Scientist: The target is a helix-turn-helix type 11 domain-containing protein from Bacillota, and the binder is a 93-residue minibinder.
Target sequence: MGEKEGRNTRVLSLFVKLSYGDILKKKEEARHYQVTERTIQRDLETIRSVLEEERKMGRDDRMLLYDREQNGYKICRVYLSREDSHFCKW
Starting binder sequence: SPEERAEELLRAQLRFLVNLSYGIQQLERMRAMLRFLRRKREEFGRDPALAEKARMAREDYRELRRRIARTRQEVPEQAARDGAEVAEVAARQ

This is the structural model for those sequences.
């Protein structure tokens, strides 16, 4: 079962959902893709890592974070940093 | 190792989608700025500096739209090639 979607397809699908503003819950995603929660956690860590790299290189301003109120992972913009972000207001 | 190459391919594909997603968000921001500049023009009439700023912003917007369109076309082609042959694609990248 874990090979039906393939890891690449699963990780890319998770990112696409996050990019549209979805809140992802590990248990629900693990059930949907028929993998363990640890596997989903690893996928999310890969997504987080790539976003961090792109942010470090100045090509992106987003991060993956866990939202305790919504009990899930989401992508948010980083607005305030003395070193690498600006107010996004005009 | 095969695992390392598969990981490199995954990260490359993911980076591609991350960049595309960011470009789309930047496009949305530029549309908002263009809407703002149009409203300011209506408020301040024929201000030449504001008109020039709006012209430059429209050119930047059109350029970004063209880049996103090219990138979207490349994603379907990459996905079609990458099905069962992750290691081969990674070796070419």
């Amino acid at each position: 079962m874990g090979e039906k979607e393939g890891r690449n397809t699963r990780v890319l699908s998770l990112f696409v959902k996050l990019s549209y503003g979805d809140i992802l819950k590990k248990k629900e995603e693990a059930r949907h893709y028929q993998v363990t929660e640890r596997t989903i956690q690893r996928d999310l860590e890969t997504i987080r890592s790539v976003l961090e790299e792109e942010r470090k290189m100045g090509r992106d301003d987003r991060m993956l974070l866990y939202d305790r109120e919504q009990n899930g992972y989401k992508i948010c913009r980083v607005y305030l940093s003395r070193e690498d972000s600006h107010f996004c207001k005009w | 190792s095969p695992e390392e190459r598969a990981e490199e391919l995954l990260r490359a594909q993911l980076r591609f989608l991350v960049n595309l997603s960011y470009g789309i968000q930047q496009l949305e921001r530029m549309r908002a700025m263009l809407r703002f500049l149009r409203r300011k023009r209506e408020e301040f009439g024929r201000d030449p500096a504001l008109a020039e700023k709006a012209r430059m912003a429209r050119e930047d917007y059109r350029e970004l739209r063209r880049r996103i369109a090219r990138t979207r076309q490349e994603v379907p082609e990459q996905a079609a090639r990458d099905g069962a042959e992750v290691a081969e694609v990674a070796a070419r990248q």

Colleague: The structures and all the effects on binding we discuss are computed, taken from how a structure prediction model scores the interface, and none of them is measured.

Scientist: The first variant is L17A/D60K. Leu17 is in the binder's first helix and Asp60 in its second. What happens?

Colleague: Predicted affinity stays about where it was, so the parent sequence is unchanged. Leu17 touches the target's Leu12 and Phe15, and the smaller Ala17 keeps only Phe15. Binder residue 60 has no steady target contact as either Asp or Lys. Elsewhere, binder Leu14 gains the target's Val11 and binder Val86 gains Leu12, which may offset the trimmed side chain.

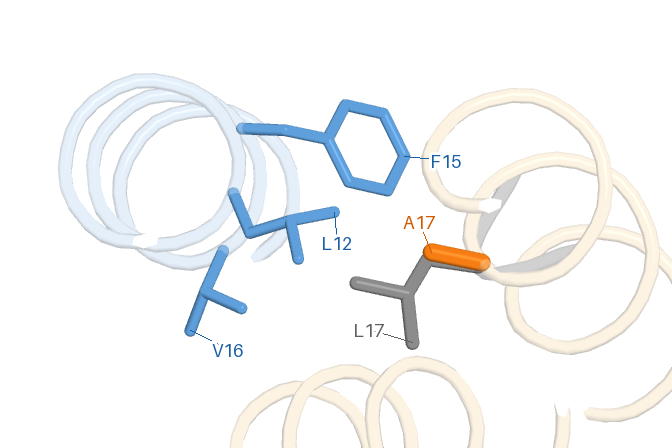
Close-up of L17A with the target's Leu12, Phe15 and Val16; the old side chain is gray, the new one orange and the target's residues blue. These views use one predicted model apiece and draw its polar contacts as dashes; the text goes by what most predictions agree on, which may be fewer bonds.

Scientist: Next is L14M/V18F, two mutations in the binder's first helix. How does it compare with the parent sequence?

Colleague: It is a far poorer predicted binder, and neither mutation is kept. In the parent, Leu14 sits among the target's Leu12, Phe15, Thr46, Ile47 and Val50. Val18 touches Phe15 and Leu51, and its backbone hydrogen bonds to Arg62. For the variant, the model finds no placement reliable enough to read contacts from. Phe is much larger than Val, so crowding is a plausible cause, but L14M could be responsible too.

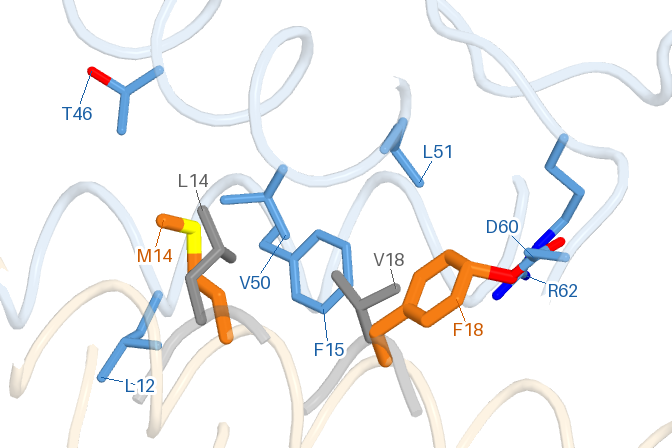
Close-up of L14M and V18F with the target's Leu12, Phe15, Thr46, Val50, Leu51, Asp60 and Arg62.

Scientist: What does R15I/V86Y do? Arg15 is in the first helix and Val86 in the second.

Colleague: Essentially nothing to predicted affinity, and the parent stays as it was. Arg15 forms salt bridges with the target's Glu53 and Glu54. Uncharged Ile15 cannot, and makes only slight contact with Val50 and Glu54. Binder Arg11 also loses its salt bridge with Glu53, while residue 86 has no steady contact before or after. These surface charge pairs seem to add little in this parent.

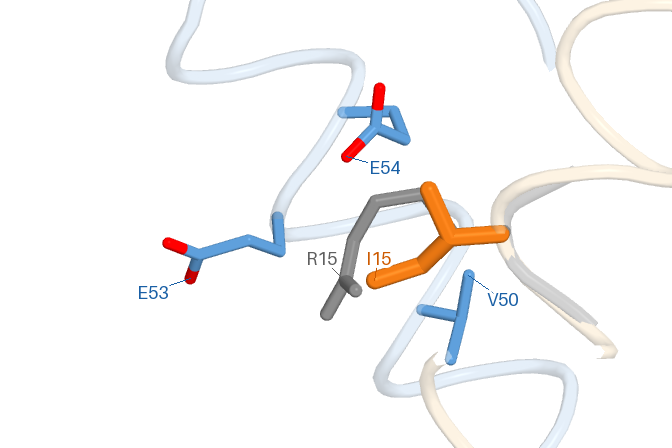
Close-up of R15I with the target's Val50, Glu53 and Glu54.

Scientist: Then E7D/Q13S, both in the first helix. Is it stronger or weaker?

Colleague: Neither; the variant is expected to bind about as well as the parent, which remains in place. Asp7 keeps the salt bridge that Glu7 makes with the target's Arg7, as its matching negative charge would suggest. Gln13 hydrogen bonds to Asn8 and touches Leu12, whereas the shorter Ser13 keeps only Leu12. The binder also shifts somewhat on the target, so the comparison is not purely local.

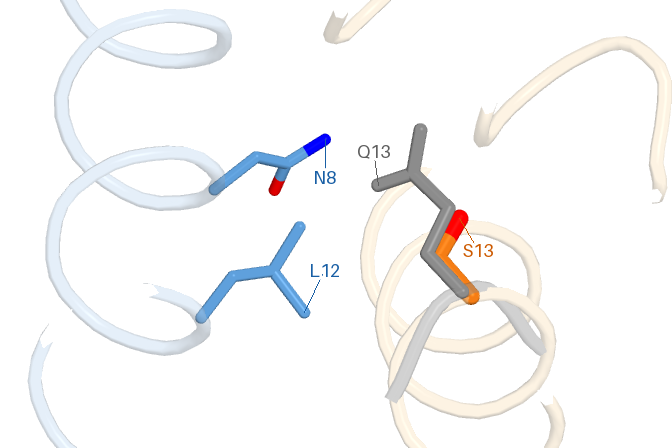
Close-up of Q13S with the target's Asn8 and Leu12.

Scientist: How about R11L/Q25G, again in the first helix?

Colleague: No real change in predicted affinity, and neither mutation is carried forward. Arg11 hydrogen bonds to the target's Ser49, lies against Val50 and forms a salt bridge with Glu53. Leu11 has only light contact with Thr46 and Val50. Gln25 touches Arg62, and Gly25, with no side chain, touches nothing steadily. Binder Leu10 gains contact with Leu12, which may compensate in part.

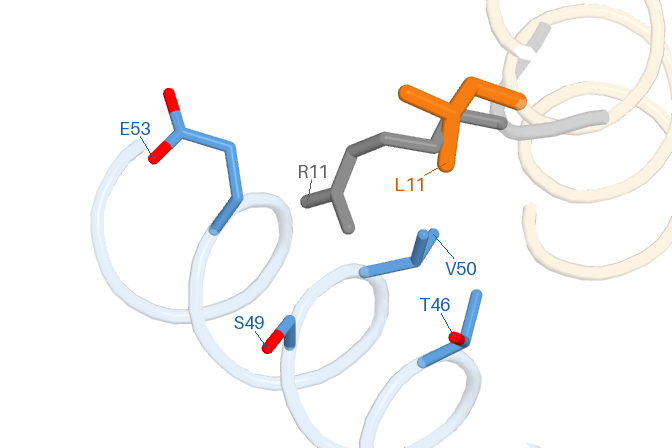
Close-up of R11L with the target's Thr46, Ser49, Val50 and Glu53.

Scientist: M33Y/K53F puts an aromatic residue in each of the two helices. Does the prediction move?

Colleague: Hardly; it ranks level with the parent sequence, which is retained. Neither position has a steady target contact, before or after, although the binder shifts on the target. Large aromatic side chains can only help an interface they reach, and these two don't reach it.

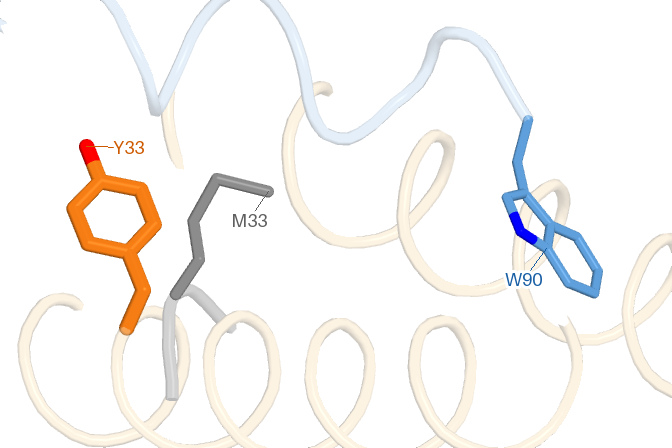
Close-up of M33Y with the target's Trp90.

Scientist: Now I24L/R31F, two more first-helix positions.

Colleague: This one is the better predicted binder, by a plain margin, so Leu24 and Phe31 become part of the parent sequence. The contacts do not explain the gain: neither residue touches the target steadily in its old or new form. An effect within the binder itself is possible, but nothing here shows it.

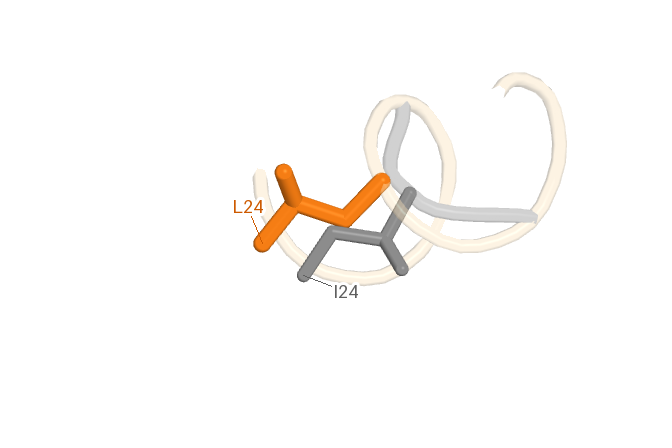
Close-up of I24L, with no target residue close enough to be drawn.

Scientist: L17A/D60K can be tried on this new parent. What does the model say here?

Colleague: Predicted affinity rises clearly, and Ala17 and Lys60 join Leu24 and Phe31 in the parent. Ala17 still touches the target's Phe15 but gives up Leu12. The striking difference is Lys60: its side chain now hydrogen bonds to the backbone of His86 and Lys89, and lies against Phe87 and Trp90. Binder Met33 also gains Cys88, and binder Phe44 gains Trp90. A long, flexible Lys suits this end of the target, provided the second helix sits close enough. That may be why the same pair made no difference in the first parent, though L17A is never tested alone.

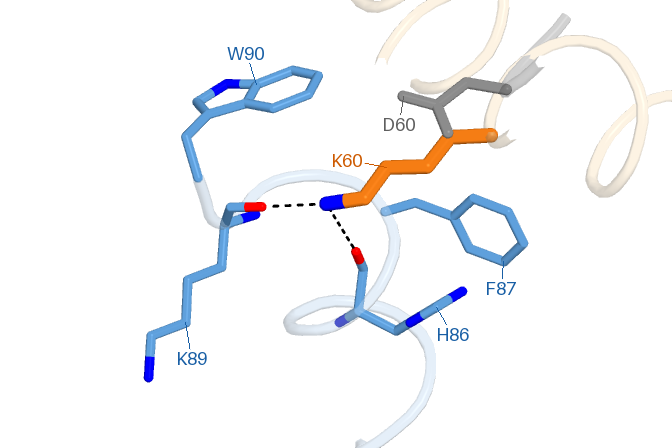
Close-up of D60K with the target's His86, Phe87, Lys89 and Trp90.

Scientist: L10Q/E63Y changes one residue in each helix. What is its effect?

Colleague: A large drop in predicted affinity; the parent keeps Leu10 and Glu63. Leu10 rests on the target's Arg7, Asn8 and Val11, and the more polar Gln10 keeps only Asn8. Glu63 hydrogen bonds to His86 and touches Phe87, while Tyr63 has no steady contact. The binder shifts, and the salt bridge between its Glu7 and the target's Arg7 disappears. Tyr lacks the negative charge of Glu, a likely handicap beside His86, but the two mutations cannot be separated.

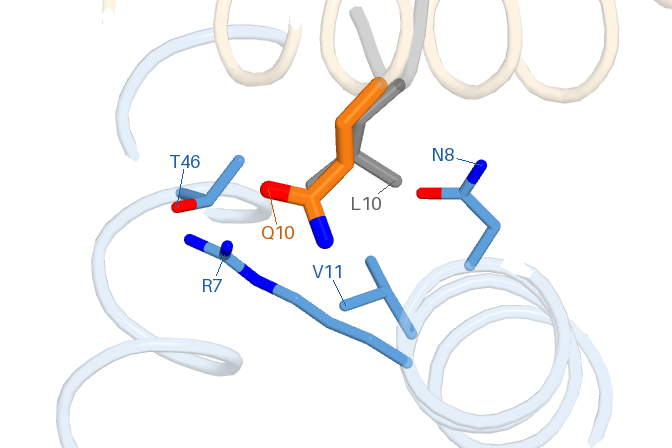
Close-up of L10Q with the target's Arg7, Asn8, Val11 and Thr46.

Scientist: Next, L14M/Y22E in the first helix. Where does that land?

Colleague: Far below the parent sequence in predicted affinity, so it is dropped. Met14 keeps the target's Val11, Phe15 and Val50 but loses Thr46 and Ile47. Tyr22 lies across Arg59, Asp60, Asp61 and Arg62, with a hydrogen bond to Asp61. Glu22 does form salt bridges with Arg62 and Arg77, yet it also puts a negative charge near Asp60 and Asp61. That repulsion probably hurts, though L14M may contribute.

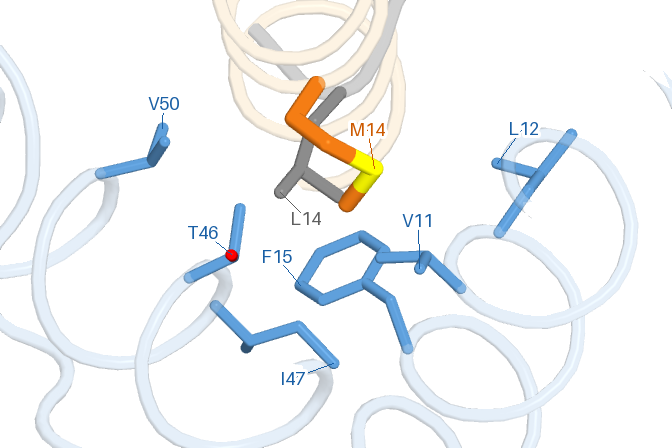
Close-up of L14M with the target's Val11, Leu12, Phe15, Thr46, Ile47 and Val50.

Scientist: K60D/E63Q is entirely in the second helix. Does it bind better or worse?

Colleague: Much worse, according to the model, and Lys60 and Glu63 stay. Lys60 loses its hydrogen bonds to the backbone of His86 and Lys89 along with its contacts to Phe87 and Trp90; Asp60 replaces none of them. Gln63 likewise makes no steady contact where Glu63 had His86 and Phe87. Binder Met33 and Leu37 let go of Phe87 too. Asp is shorter than Lys and oppositely charged, so it is a poor stand-in, but the loss belongs to the pair.

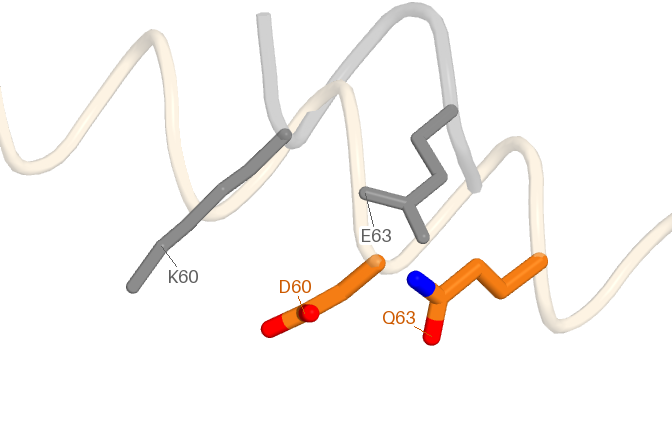
Close-up of K60D and E63Q, with the old binder laid onto the new pose and no target residue close enough to be drawn.

Scientist: What about R11Q/L37A, both in the first helix?

Colleague: It is expected to be a far weaker binder, and the parent is unchanged. Uncharged Gln11 cannot form Arg11's salt bridge with the target's Glu53, loses the hydrogen bond to Ser49, and has only light contact with Thr46 and Val50. Leu37 covers Phe87 and Trp90, and Ala37 reaches neither. Since R11L came with no penalty in the earlier parent, the lost greasy contact at 37 is a reasonable suspect, though not a proven one.

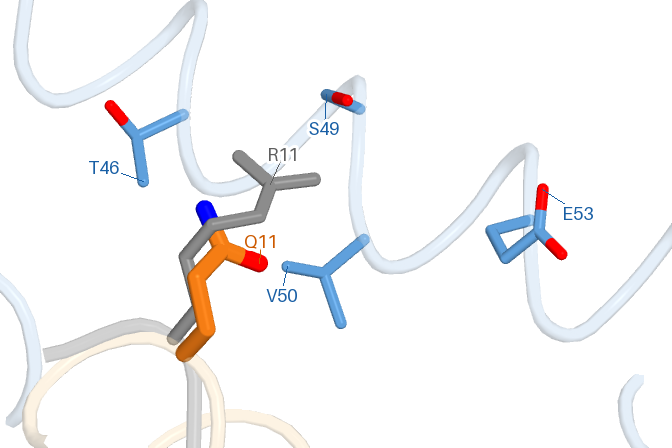
Close-up of R11Q with the target's Thr46, Ser49, Val50 and Glu53.

Scientist: R11K/K40L keeps a positive charge at 11 and removes one at 40. How does it do?

Colleague: Predicted affinity falls steeply, so both mutations are discarded. Lys11 still touches the target's Val50, but the hydrogen bond to Ser49 and the salt bridge with Glu53 are gone. Lys40 touches Trp90, and Leu40 has no steady contact. Binder Met33 and Leu37 also lose Phe87. Having the right charge at 11 is evidently not enough to secure Arg's contacts, but which mutation causes the fall is unresolved.

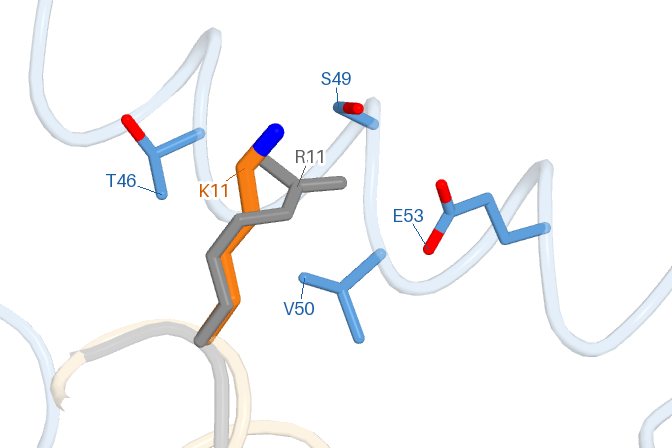
Close-up of R11K with the target's Thr46, Ser49, Val50 and Glu53.

Scientist: Then Y22N/M33L, still in the first helix?

Colleague: A far poorer predicted binder than the parent, which keeps Tyr22 and Met33. Asn22 hydrogen bonds to the backbone of the target's Arg59 and touches Asp60, much less than Tyr22 covers. Met33 contacts Asp84, Phe87 and Cys88; Leu33 contacts none of them steadily. Asn is smaller and has no aromatic ring, which may explain part of the loss, with M33L a possible partner in it.

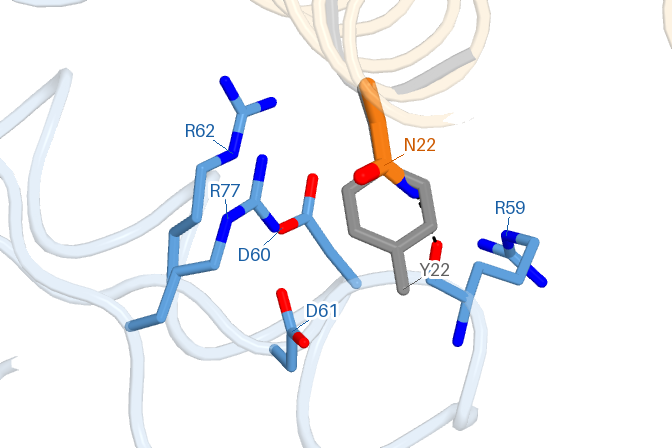
Close-up of Y22N with the target's Arg59, Asp60, Asp61, Arg62 and Arg77.

Scientist: And Q13H/Y22S?

Colleague: Again the model predicts much weaker binding, and the parent stands. His13 keeps the hydrogen bond that Gln13 makes to the target's Asn8, so suspicion falls mainly on position 22. Tiny Ser22 only grazes Arg59, Asp60 and Arg62, and cannot replace Tyr's broad contact. Binder Met33 also loses Phe87 and Cys88.

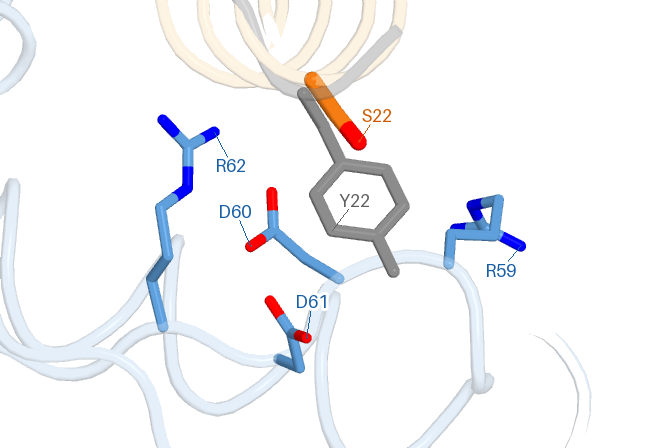
Close-up of Y22S with the target's Arg59, Asp60, Asp61 and Arg62.

Scientist: A17G/F36L trims two more first-helix side chains. What is the result?

Colleague: Predicted affinity is sharply lower, and Ala17 and Phe36 are retained. Gly17 has little left to offer the target's Phe15. Phe36 lies against Cys88 and Trp90, while Leu36 has no steady contact. The binder shifts, and its Phe44 loses Trp90. Losing an aromatic side chain beside Trp90 may matter, but Gly is also known to loosen helices, so the cause stays open.

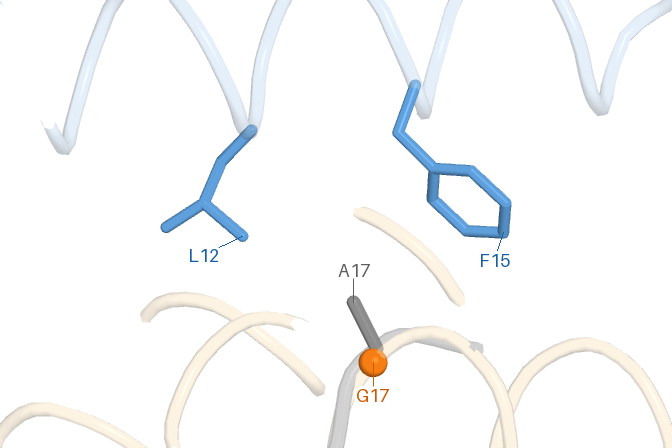
Close-up of A17G with the target's Leu12 and Phe15.

Scientist: So which sequence comes out on top?

Colleague: The parent carrying I24L, R31F, L17A and D60K, which is predicted to bind far better than the starting design.
Final binder sequence: SPEERAEELLRAQLRFAVNLSYGLQQLERMFAMLRFLRRKREEFGRDPALAEKARMAREKYRELRRRIARTRQEVPEQAARDGAEVAEVAARQ

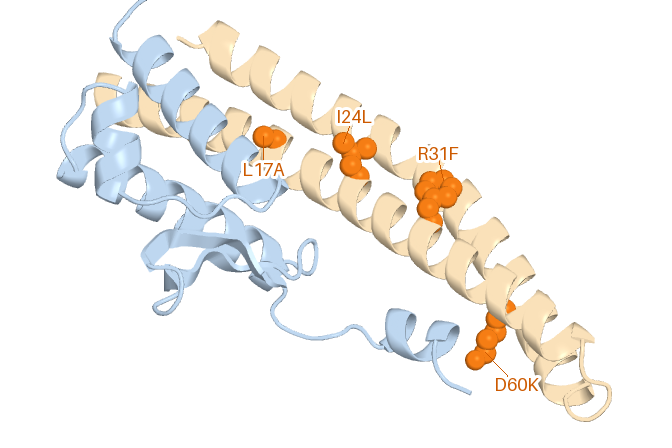
The whole final complex, with the target pale blue, the binder pale orange and the side chains that differ from the start shown as orange spheres.

Scientist: What does this target want from a binder?

Colleague: The predictions favor two contact regions held at once. In the first, the early part of the binder's first helix offers greasy side chains to the target's Val11, Leu12, Phe15, Ile47 and Val50. Leu14 is central: both variants with Met there fall badly, though each carries a second mutation. Leu10 and Val18 look worth keeping on similar but thinner evidence. Position 17 needs only something small, since Ala is accepted there.

Scientist: And the second region?

Colleague: That is the target's end, from His86 to Trp90. Met33, Phe36, Leu37 and Phe44 of the binder supply greasy or aromatic surface, Lys60 adds a long positive side chain, and Glu63 a negative one beside His86. Variants that disturb these residues are all predicted to be much weaker once the contacts exist, although always in pairs. M33Y was harmless only in the first parent, where residue 33 touched nothing.

Scientist: What about Tyr22, and what should a designer avoid?

Colleague: Tyr22 links to the loop at Arg59 to Arg62, and the predictions favor a large aromatic there: Glu, Asn and Ser all coincide with large losses. Avoid negative charge near Asp60 and Asp61, and Asp at binder position 60. The polar rim is less certain. Changes at 7, 11, 13 and 15 cost nothing in the first parent, and the later losses at 11 came with second mutations that stripped contacts from Trp90. The gain from I24L/R31F remains unexplained, a reminder that contacts don't account for everything.